Design review of an antibody Fv against an HTH cro/C1-type domain

The starting design was an antibody Fv set against a helix-and-loop surface of an HTH cro/C1-type domain-containing protein from Alphaproteobacteria. Nothing here was measured: every structure and outcome was computed.

Target, possibly one domain of the full protein: MLPVQCRMARVALNLGVRDLAVAAKVSTQTISRFERGDELKPSTIAAIRTALESAGVELIPENGGGPGVRLKKP

Starting design: VH: EVQLQQSGPELVKPGASVKMSCKASGYTFTDYDMHWVKQKPGQGLEWIGYIDPENGNTKYNEKFKGKATLTSDKSSSTAYMELSSLTSEDSAVYYCARLQQPHYWGQGTLVTVSA VL: DIVMTQSPATLSVTPGDRVSLSCRASQSLGLRLHWYRQKSHESPRLLIKYAVFLESGIPSRFSGSGSGSDFTLSINSVEPEDVGVYYCQNRFSYPLTFGSGTKLEIK

This is the structural model for those sequences.
């Protein structure tokens, strides 16, 4: 998961940085650091990704187009 | 300002059909599914289904297949629900709702089925 | 169909009380659950989205917790305007089933 995808997913879910931090059980600073490109532990990135995917986010890999996100129905 | 304006109350006989409307304004009608929800007097909420106004595709709760028919008209930004073969079990308030954020709900249409 | 079980059915409280409303799903939803409040003679209003996120414009005394199949809506200090029926809704799969509701009353 790329930093830009995390920001895309937050906006798609209409979430602030604090909202995602609570769901992922990390600090607000951790989300901010990730989104600006700082290195995080793989387990921390996985926790953020799991929170987003549990809310219905589908991450779209970079493969001929840019990286993206999609919201699952319902 | 987003609004979902529903048609007025209906008093109908058993066995008849009724068609109610939900007019959307303040957003692009075809960008969002329109959901319908039933609430019997003094009871909880029951999801009926949705229509995608872009292509007319529908999804129904199995309980309402054959009872409810969902349609829409892009040109008037209006969704419709028709209830057929009415019985007293169909007496309820029926809401239309946009259940994608931000959420919006219509004011409800009261349907009363009385002999 | 996913069955949503809410408890208690009715909760009578005094203003200022902390309350918790339970919602249980018959299978895992992840975070894909919403909470609504319906005041008398009004349409439902979204309070909590995706189990844990407060909707814009909702007072901070409301919060949601839980994931999977066990969810809680909490009100830290109940106010008289909080009277109404609270519903949870499955957002994981169709049909989008609701719980039976918890009626919150002031003593």
């Amino acid at each position: 998961m790329l930093p830009v995808q995390c920001r895309m997913a937050r906006v798609a879910l209409n979430l602030g940085v604090r909202d995602l931090a609570v769901a992922a059980k990390v600090s607000t600073q951790t989300i901010s650091r990730f989104e600006r490109g700082d290195e995080l532990k793989p387990s921390t990135i996985a926790a953020i990704r799991t929170a987003l995917e549990s809310a219905g986010v589908e991450l779209i890999p970079e493969n001929g187009g840019g990286p993206g996100v999609r919201l699952k129905k319902p | 300002e987003v609004q979902l304006q529903q048609s007025g109350p209906e008093l109908v006989k058993p066995g008849a059909s009724v068609k109610m409307s939900c007019k959307a304004s303040g957003y692009t009608f075809t960008d969002y599914d329109m959901h319908w929800v039933k609430q019997k007097p003094g009871q909880g909420l029951e999801w009926i289904g949705y229509i995608d106004p872009e292509n007319g595709n529908t999804k129904y709760n199995e309980k309402f297949k054959g009872k409810a028919t969902l349609t829409s008209d892009k040109s008037s930004s209006t969704a419709y629900m028709e209830l057929s073969s009415l019985t007293s079990e169909d007496s309820a308030v029926y809401y239309c709702a946009r259940l994608q954020q931000p959420h919006y709900w219509g004011q409800g249409t009261l349907v009363t089925v009385s002999a | 169909d996913i069955v949503m079980t809410q408890s208690p059915a009715t909760l009578s409280v005094t203003p200022g009380d902390r309350v918790s409303l339970s919602c249980r799903a018959s299978q895992s939803l992840g975070l894909r659950l919403h909470w609504y409040r319906q005041k008398s003679h009004e349409s439902p209003r979204l309070l909590i989205k995706y189990a844990v996120f407060l909707e814009s414009g909702i007072p901070s005394r409301f919060s949601g917790s839980g994931s999977g199949s066990d969810f809680t809506l909490s009100i830290n200090s109940v106010e008289p305007e909080d009277v109404g029926v609270y519903y949870c809704q499955n957002r994981f799969s169709y049909p989008l089933t609701f719980g039976s509701g918890t009626k919150l009353e002031i003593k």

Numbering runs sequentially along each chain, without an antibody scheme. Binder residues are marked VH or VL, and unmarked residues belong to the target.

In CDR-L1, VL Leu31 lay against Ser54 and shared a backbone hydrogen bond with it, while VL Arg32 covered Ala55 and Gly56 and bonded to the Lys73 backbone. In CDR-L2, VL Tyr50 met Leu13 and Ala55, and VL Phe53 met Leu15, Asp19 and Ala23. In CDR-L3, VL Tyr94 and VL Leu96 rested on Pro74. VH Asp33 in CDR-H1 formed a salt bridge with Lys73. VH Gln101 in CDR-H3 and framework VL Lys49 hydrogen-bonded to the backbones of Leu13 and Asn14, respectively. Each variant was built on the incumbent, the best design so far.

VL F53I replaced the ring lying across Leu15, Asp19 and Ala23. It was predicted to outperform the starting design and became the incumbent. The isoleucine kept Leu15 and Asp19, while VL Val52 reached Val22 and Ala23, and VL Tyr50 reached Leu15. The smaller hydrophobic side chain probably let its neighbours settle closer.

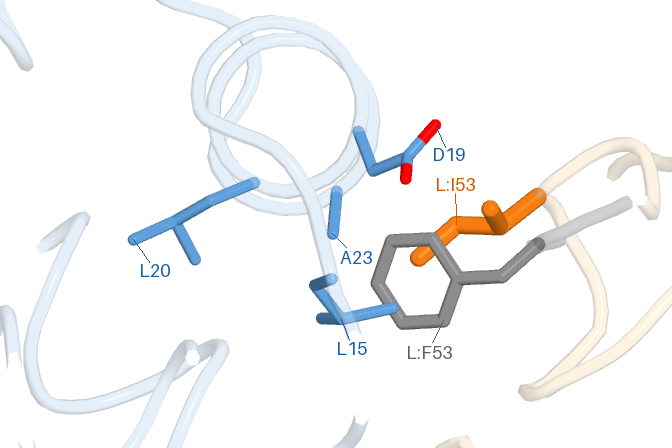
VL F53I beside Leu15, Asp19 and Ala23, with the old side chain gray, the new one orange and target residues blue. Dashes in these pictures mark polar contacts in a single prediction; the description keeps to bonds found in a majority of the models.

VL Y50V/I53H changed two residues that shared Leu15, the tyrosine also touching Leu13 and Ala55 and the isoleucine Asp19. Binding was likely far looser than the incumbent's, and no reliable pose emerged. Shortening one side chain and making the other polar may have uncovered this hydrophobic patch.

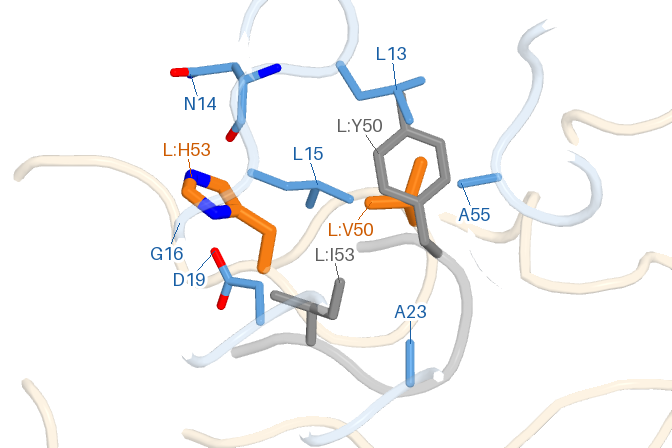
VL Y50V/I53H near Leu13, Leu15, Asp19 and Ala55.

VH Q101L altered a glutamine that now only grazed Leu13 and Asn14. It was predicted to leave binding about unchanged and was not kept. The leucine packed against Asn14, but VL Val52 lost Val22, so the changes may have cancelled.

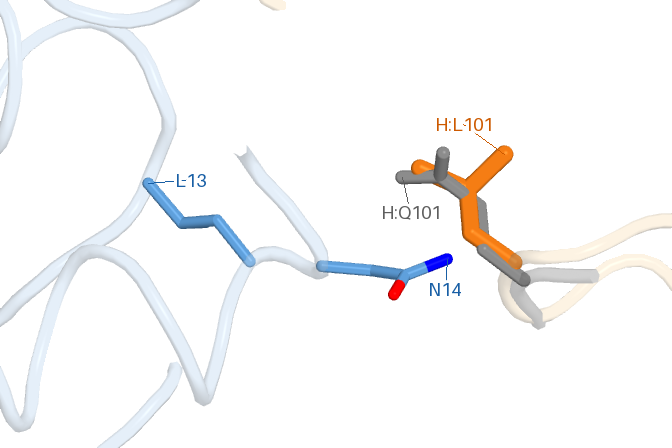
VH Q101L next to Leu13 and Asn14.

VL R32H exchanged the arginine covering Ala55 and Gly56. This variant was expected to bind much less tightly than the incumbent, and it could not be placed with confidence. With only one mutation, the loss belongs to this position. Histidine probably lacked the reach and flexibility to span that surface.

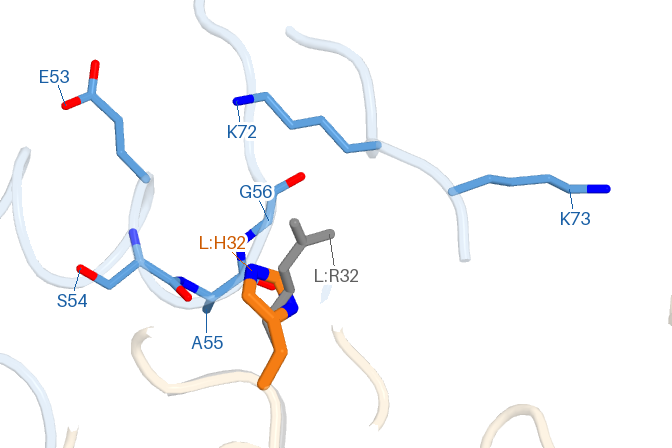
VL R32H near Ala55, Gly56 and Lys73, overlaid on the incumbent's pose.

VL L31M/R32Y/Y94L changed the residues on Ser54, on Ala55 and Gly56, and on Pro74, respectively. It underperformed badly in the prediction, with no dependable pose. Losing VL Arg32 could have been enough, as with histidine, though the other mutations may have contributed.

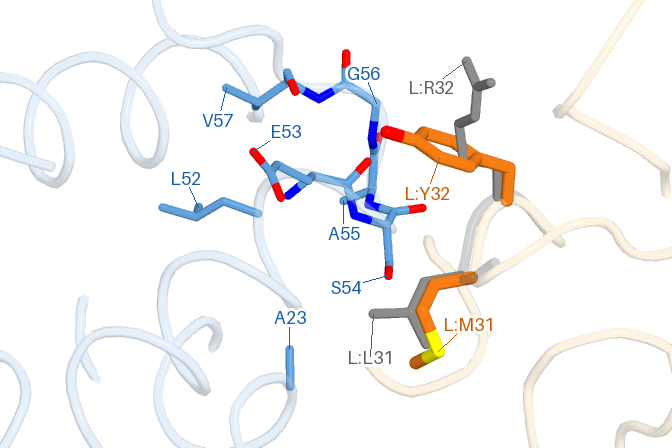
VL L31M/R32Y near Ser54, Ala55 and Gly56, overlaid on the incumbent's pose.

VH Q100R with VL L96I altered a CDR-H3 glutamine without steady target contact and a leucine on Pro74. Binding was likely tighter, and both mutations entered the incumbent. The arginine brushed Leu71 and Lys73, and the isoleucine stayed on Pro74. VL Arg91 gained a hydrogen bond to the Pro74 backbone and VL Tyr94 reached Lys73, although VL Tyr50 lost Leu15. A closer hold on the target's tail may explain the gain, which neither mutation can claim alone.

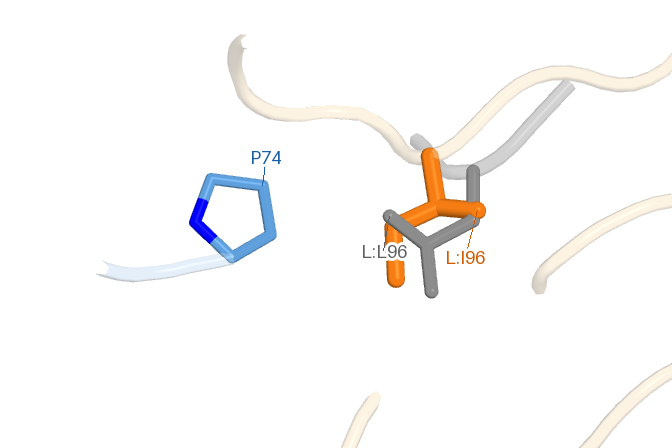
VL L96I beside Pro74.

VL G30A/Y50R changed a glycine that skimmed Ser54 and the tyrosine on Leu13 and Ala55. Against the incumbent, it was predicted to be a far poorer binder, and its placement was uncertain. Putting a charge on the hydrophobic patch was a plausible cause, though it was not tested alone.

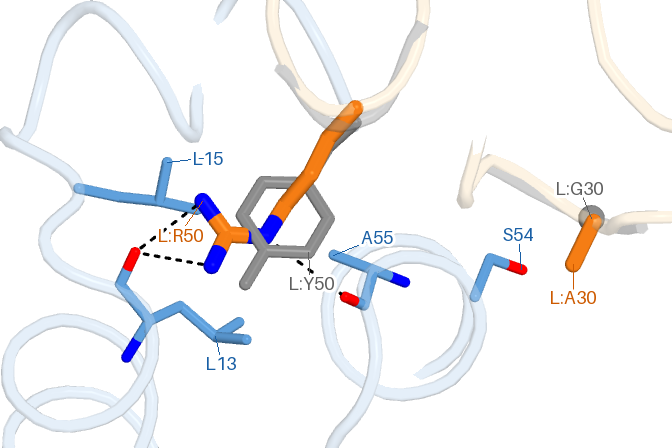
VL G30A/Y50R near Leu13, Leu15, Ser54 and Ala55.

VL I53H/S93V/Y94E replaced the isoleucine then on Leu15, Asp19 and Val22, a serine just reaching Pro74, and the tyrosine on Lys73 and Pro74. The variant was expected to bind far less tightly, and no convincing complex formed. Histidine at VL 53 had now appeared in two large losses, but glutamate may also have been a poor partner for the nonpolar proline ring.

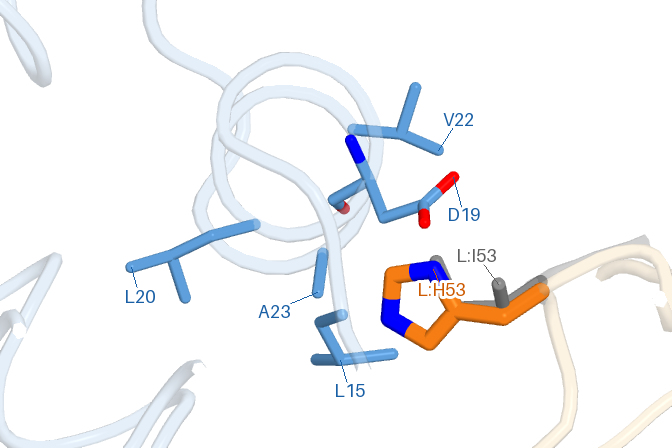
VL I53H near Leu15, Asp19 and Val22, overlaid on the incumbent's pose.

VH R100Q with VL G30N/L31F reverted the arginine near Leu71 and Lys73 and changed both residues facing Ser54. It fell far short of the incumbent in the prediction and had no trustworthy pose. Earlier designs had docked with that glutamine, so suspicion fell more on CDR-L1, where phenylalanine may have crowded the backbone hydrogen bond.

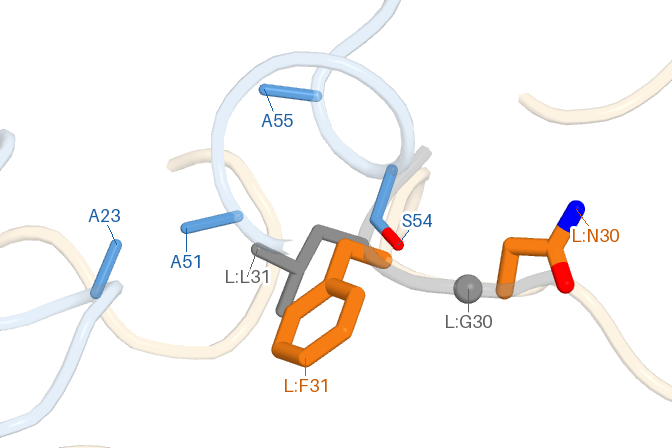
VL G30N/L31F near Ala51, Ser54 and Ala55.

VL L54P/F92Y changed a CDR-L2 leucine with no lasting target contact and a phenylalanine at the fringe of Lys73 and Pro74. Binding was likely on par with the incumbent, which stayed. The proline remained off the target and the tyrosine stayed marginal, suggesting that both positions lay outside the core interface.

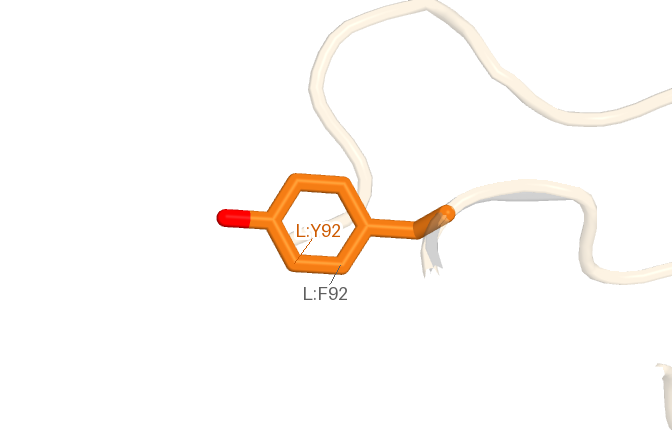
VL F92Y, with no target residue close enough to be drawn.

VH R100N with VL L31T shortened the arginine near Leu71 and Lys73 and the leucine on Ser54. The pair was predicted to make a much poorer binder, without a settled pose. Threonine may have packed poorly against the helix, or asparagine may have fallen short of the tail.

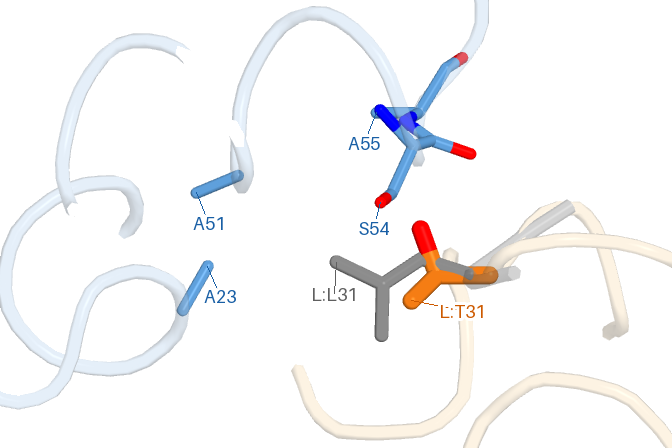
VL L31T near Ala51, Ser54 and Ala55.

VL V52L/S93A/Y94L altered the valine on Ala23, the serine bordering Pro74 and the tyrosine on Lys73 and Pro74. This variant was expected to bind less tightly and was set aside. The first two positions kept their contacts, while VL Leu94 held only Pro74. The lost Lys73 contact was the visible difference, but it did not establish a cause.

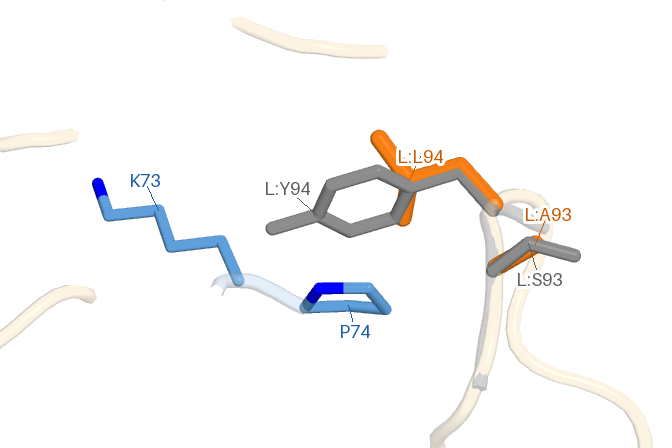
VL S93A/Y94L beside Lys73 and Pro74.

VL G30Y/S93P/I96S changed the glycine near Ser54, the serine near Pro74 and the isoleucine packed against that proline. It was predicted to underperform by a wide margin, and docking was unreliable. Serine offered Pro74 little hydrophobic surface, while the new proline or bulky tyrosine could have distorted a loop.

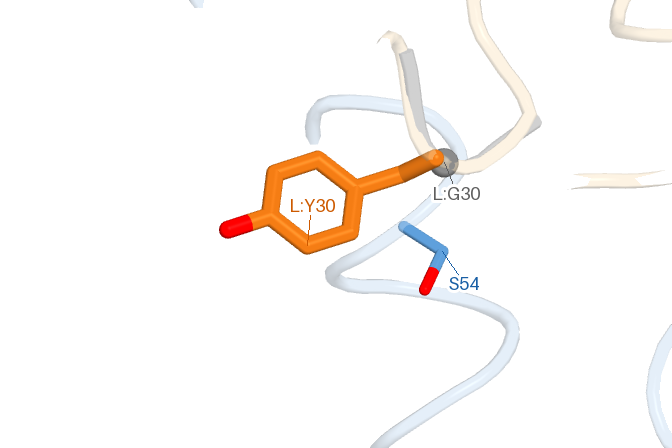
VL G30Y near Ser54, overlaid on the incumbent's pose.

VH D33S with VL L31R/S93D replaced the salt-bridge partner of Lys73, the leucine on Ser54 and the serine at the edge of Pro74. Binding was likely far looser, with no credible pose. Serine could not supply the charge pairing, and arginine may have suited the alanine-rich surface around Ser54 poorly.

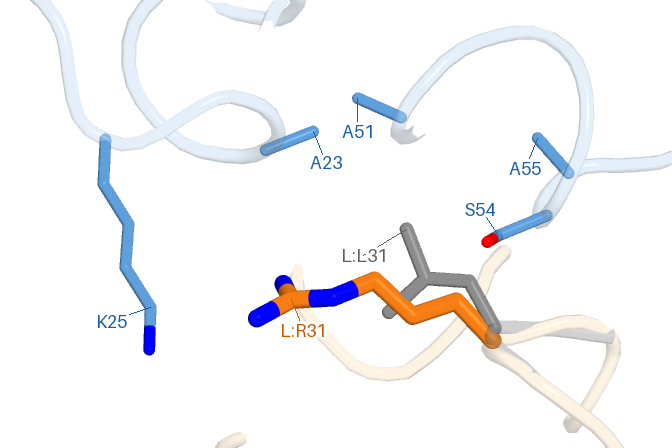
VL L31R near Ala51, Ser54 and Ala55, overlaid on the incumbent's pose.

VL Y50F/S93D removed the hydroxyl from the ring on Leu13 and Ala55 and again changed the serine near Pro74. Predicted binding was about the same, so the incumbent remained. Phenylalanine kept both contacts, suggesting that the ring mattered more than its hydroxyl. The aspartate stayed peripheral, making it an unlikely cause of the preceding loss.

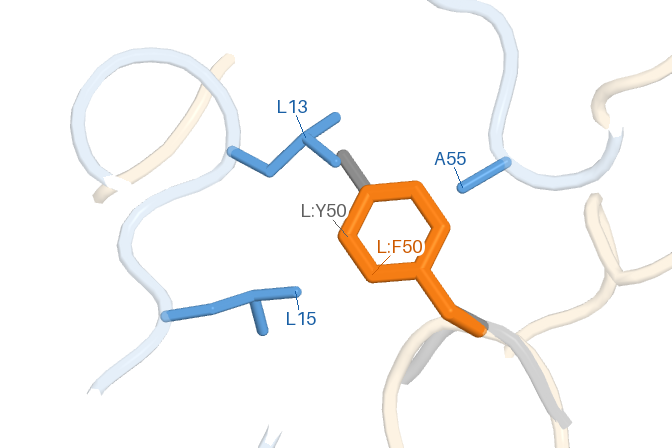
VL Y50F beside Leu13, Leu15 and Ala55.

VL G30K/L33F/Y94T changed the glycine skimming Ser54, a CDR-L1 leucine without steady target contact, and the tyrosine on Lys73 and Pro74. The variant was expected to bind more tightly and became the incumbent. The lysine packed against Ser54, the phenylalanine stayed off the target, and the threonine held only Pro74. VL Arg32 reached Lys72, and VL Tyr50 regained Leu15. Fuller packing by CDR-L1 may have helped, though no mutation was isolated. Giving up the Lys73 contact at VL 94 was evidently compatible with a gain.

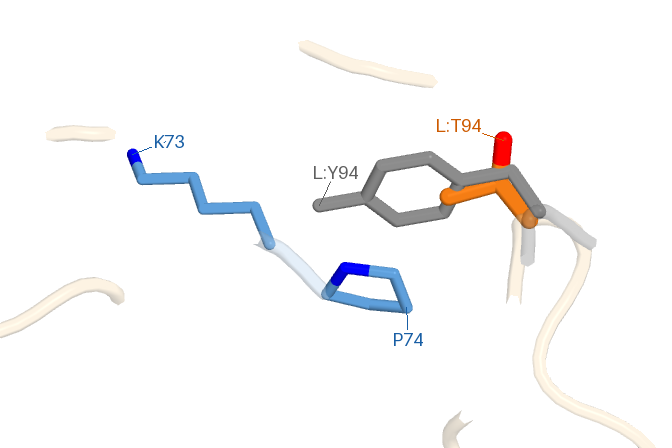
VL Y94T beside Lys73 and Pro74.

That variant was the best overall, predicted to bind far better than the start and with a confidently modelled interface. It carried VH Q100R and VL G30K/L33F/F53I/Y94T/L96I. In this complex VH Arg100 packed against Leu71 and hydrogen-bonded to the Lys72 backbone, while VL Arg32 sat close to the like charge of Lys72.

Final design: VH: EVQLQQSGPELVKPGASVKMSCKASGYTFTDYDMHWVKQKPGQGLEWIGYIDPENGNTKYNEKFKGKATLTSDKSSSTAYMELSSLTSEDSAVYYCARLRQPHYWGQGTLVTVSA VL: DIVMTQSPATLSVTPGDRVSLSCRASQSLKLRFHWYRQKSHESPRLLIKYAVILESGIPSRFSGSGSGSDFTLSINSVEPEDVGVYYCQNRFSTPITFGSGTKLEIK

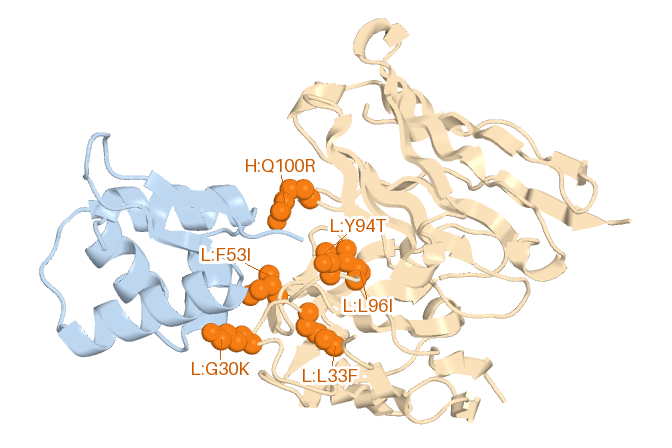
The whole final complex, with the target pale blue, the binder pale orange and side chains that differ from the start as orange spheres.

For this target, the predictions favor hydrophobic cover over Leu13, Leu15 and Ala55, from an aromatic ring at VL 50 and isoleucine at VL 53. Around Ser54 to Gly56, they favor leucine at VL 31 and arginine at VL 32, with lysine suitable at VL 30. At the tail, they favor aspartate at VH 33 to pair with Lys73, arginines at VH 100 and VL 91 to reach the backbone, and threonine at VL 94 and isoleucine at VL 96 against Pro74.

They argue most directly against histidine at VL 32. Replacing VL Leu31 or VH Asp33, losing the VL 50 ring, and placing histidine at VL 53 or serine at VL 96 also look unfavorable, although each was tried only alongside other mutations. The changes tried at VH 101, VL 54 and VL 92 made little predicted difference.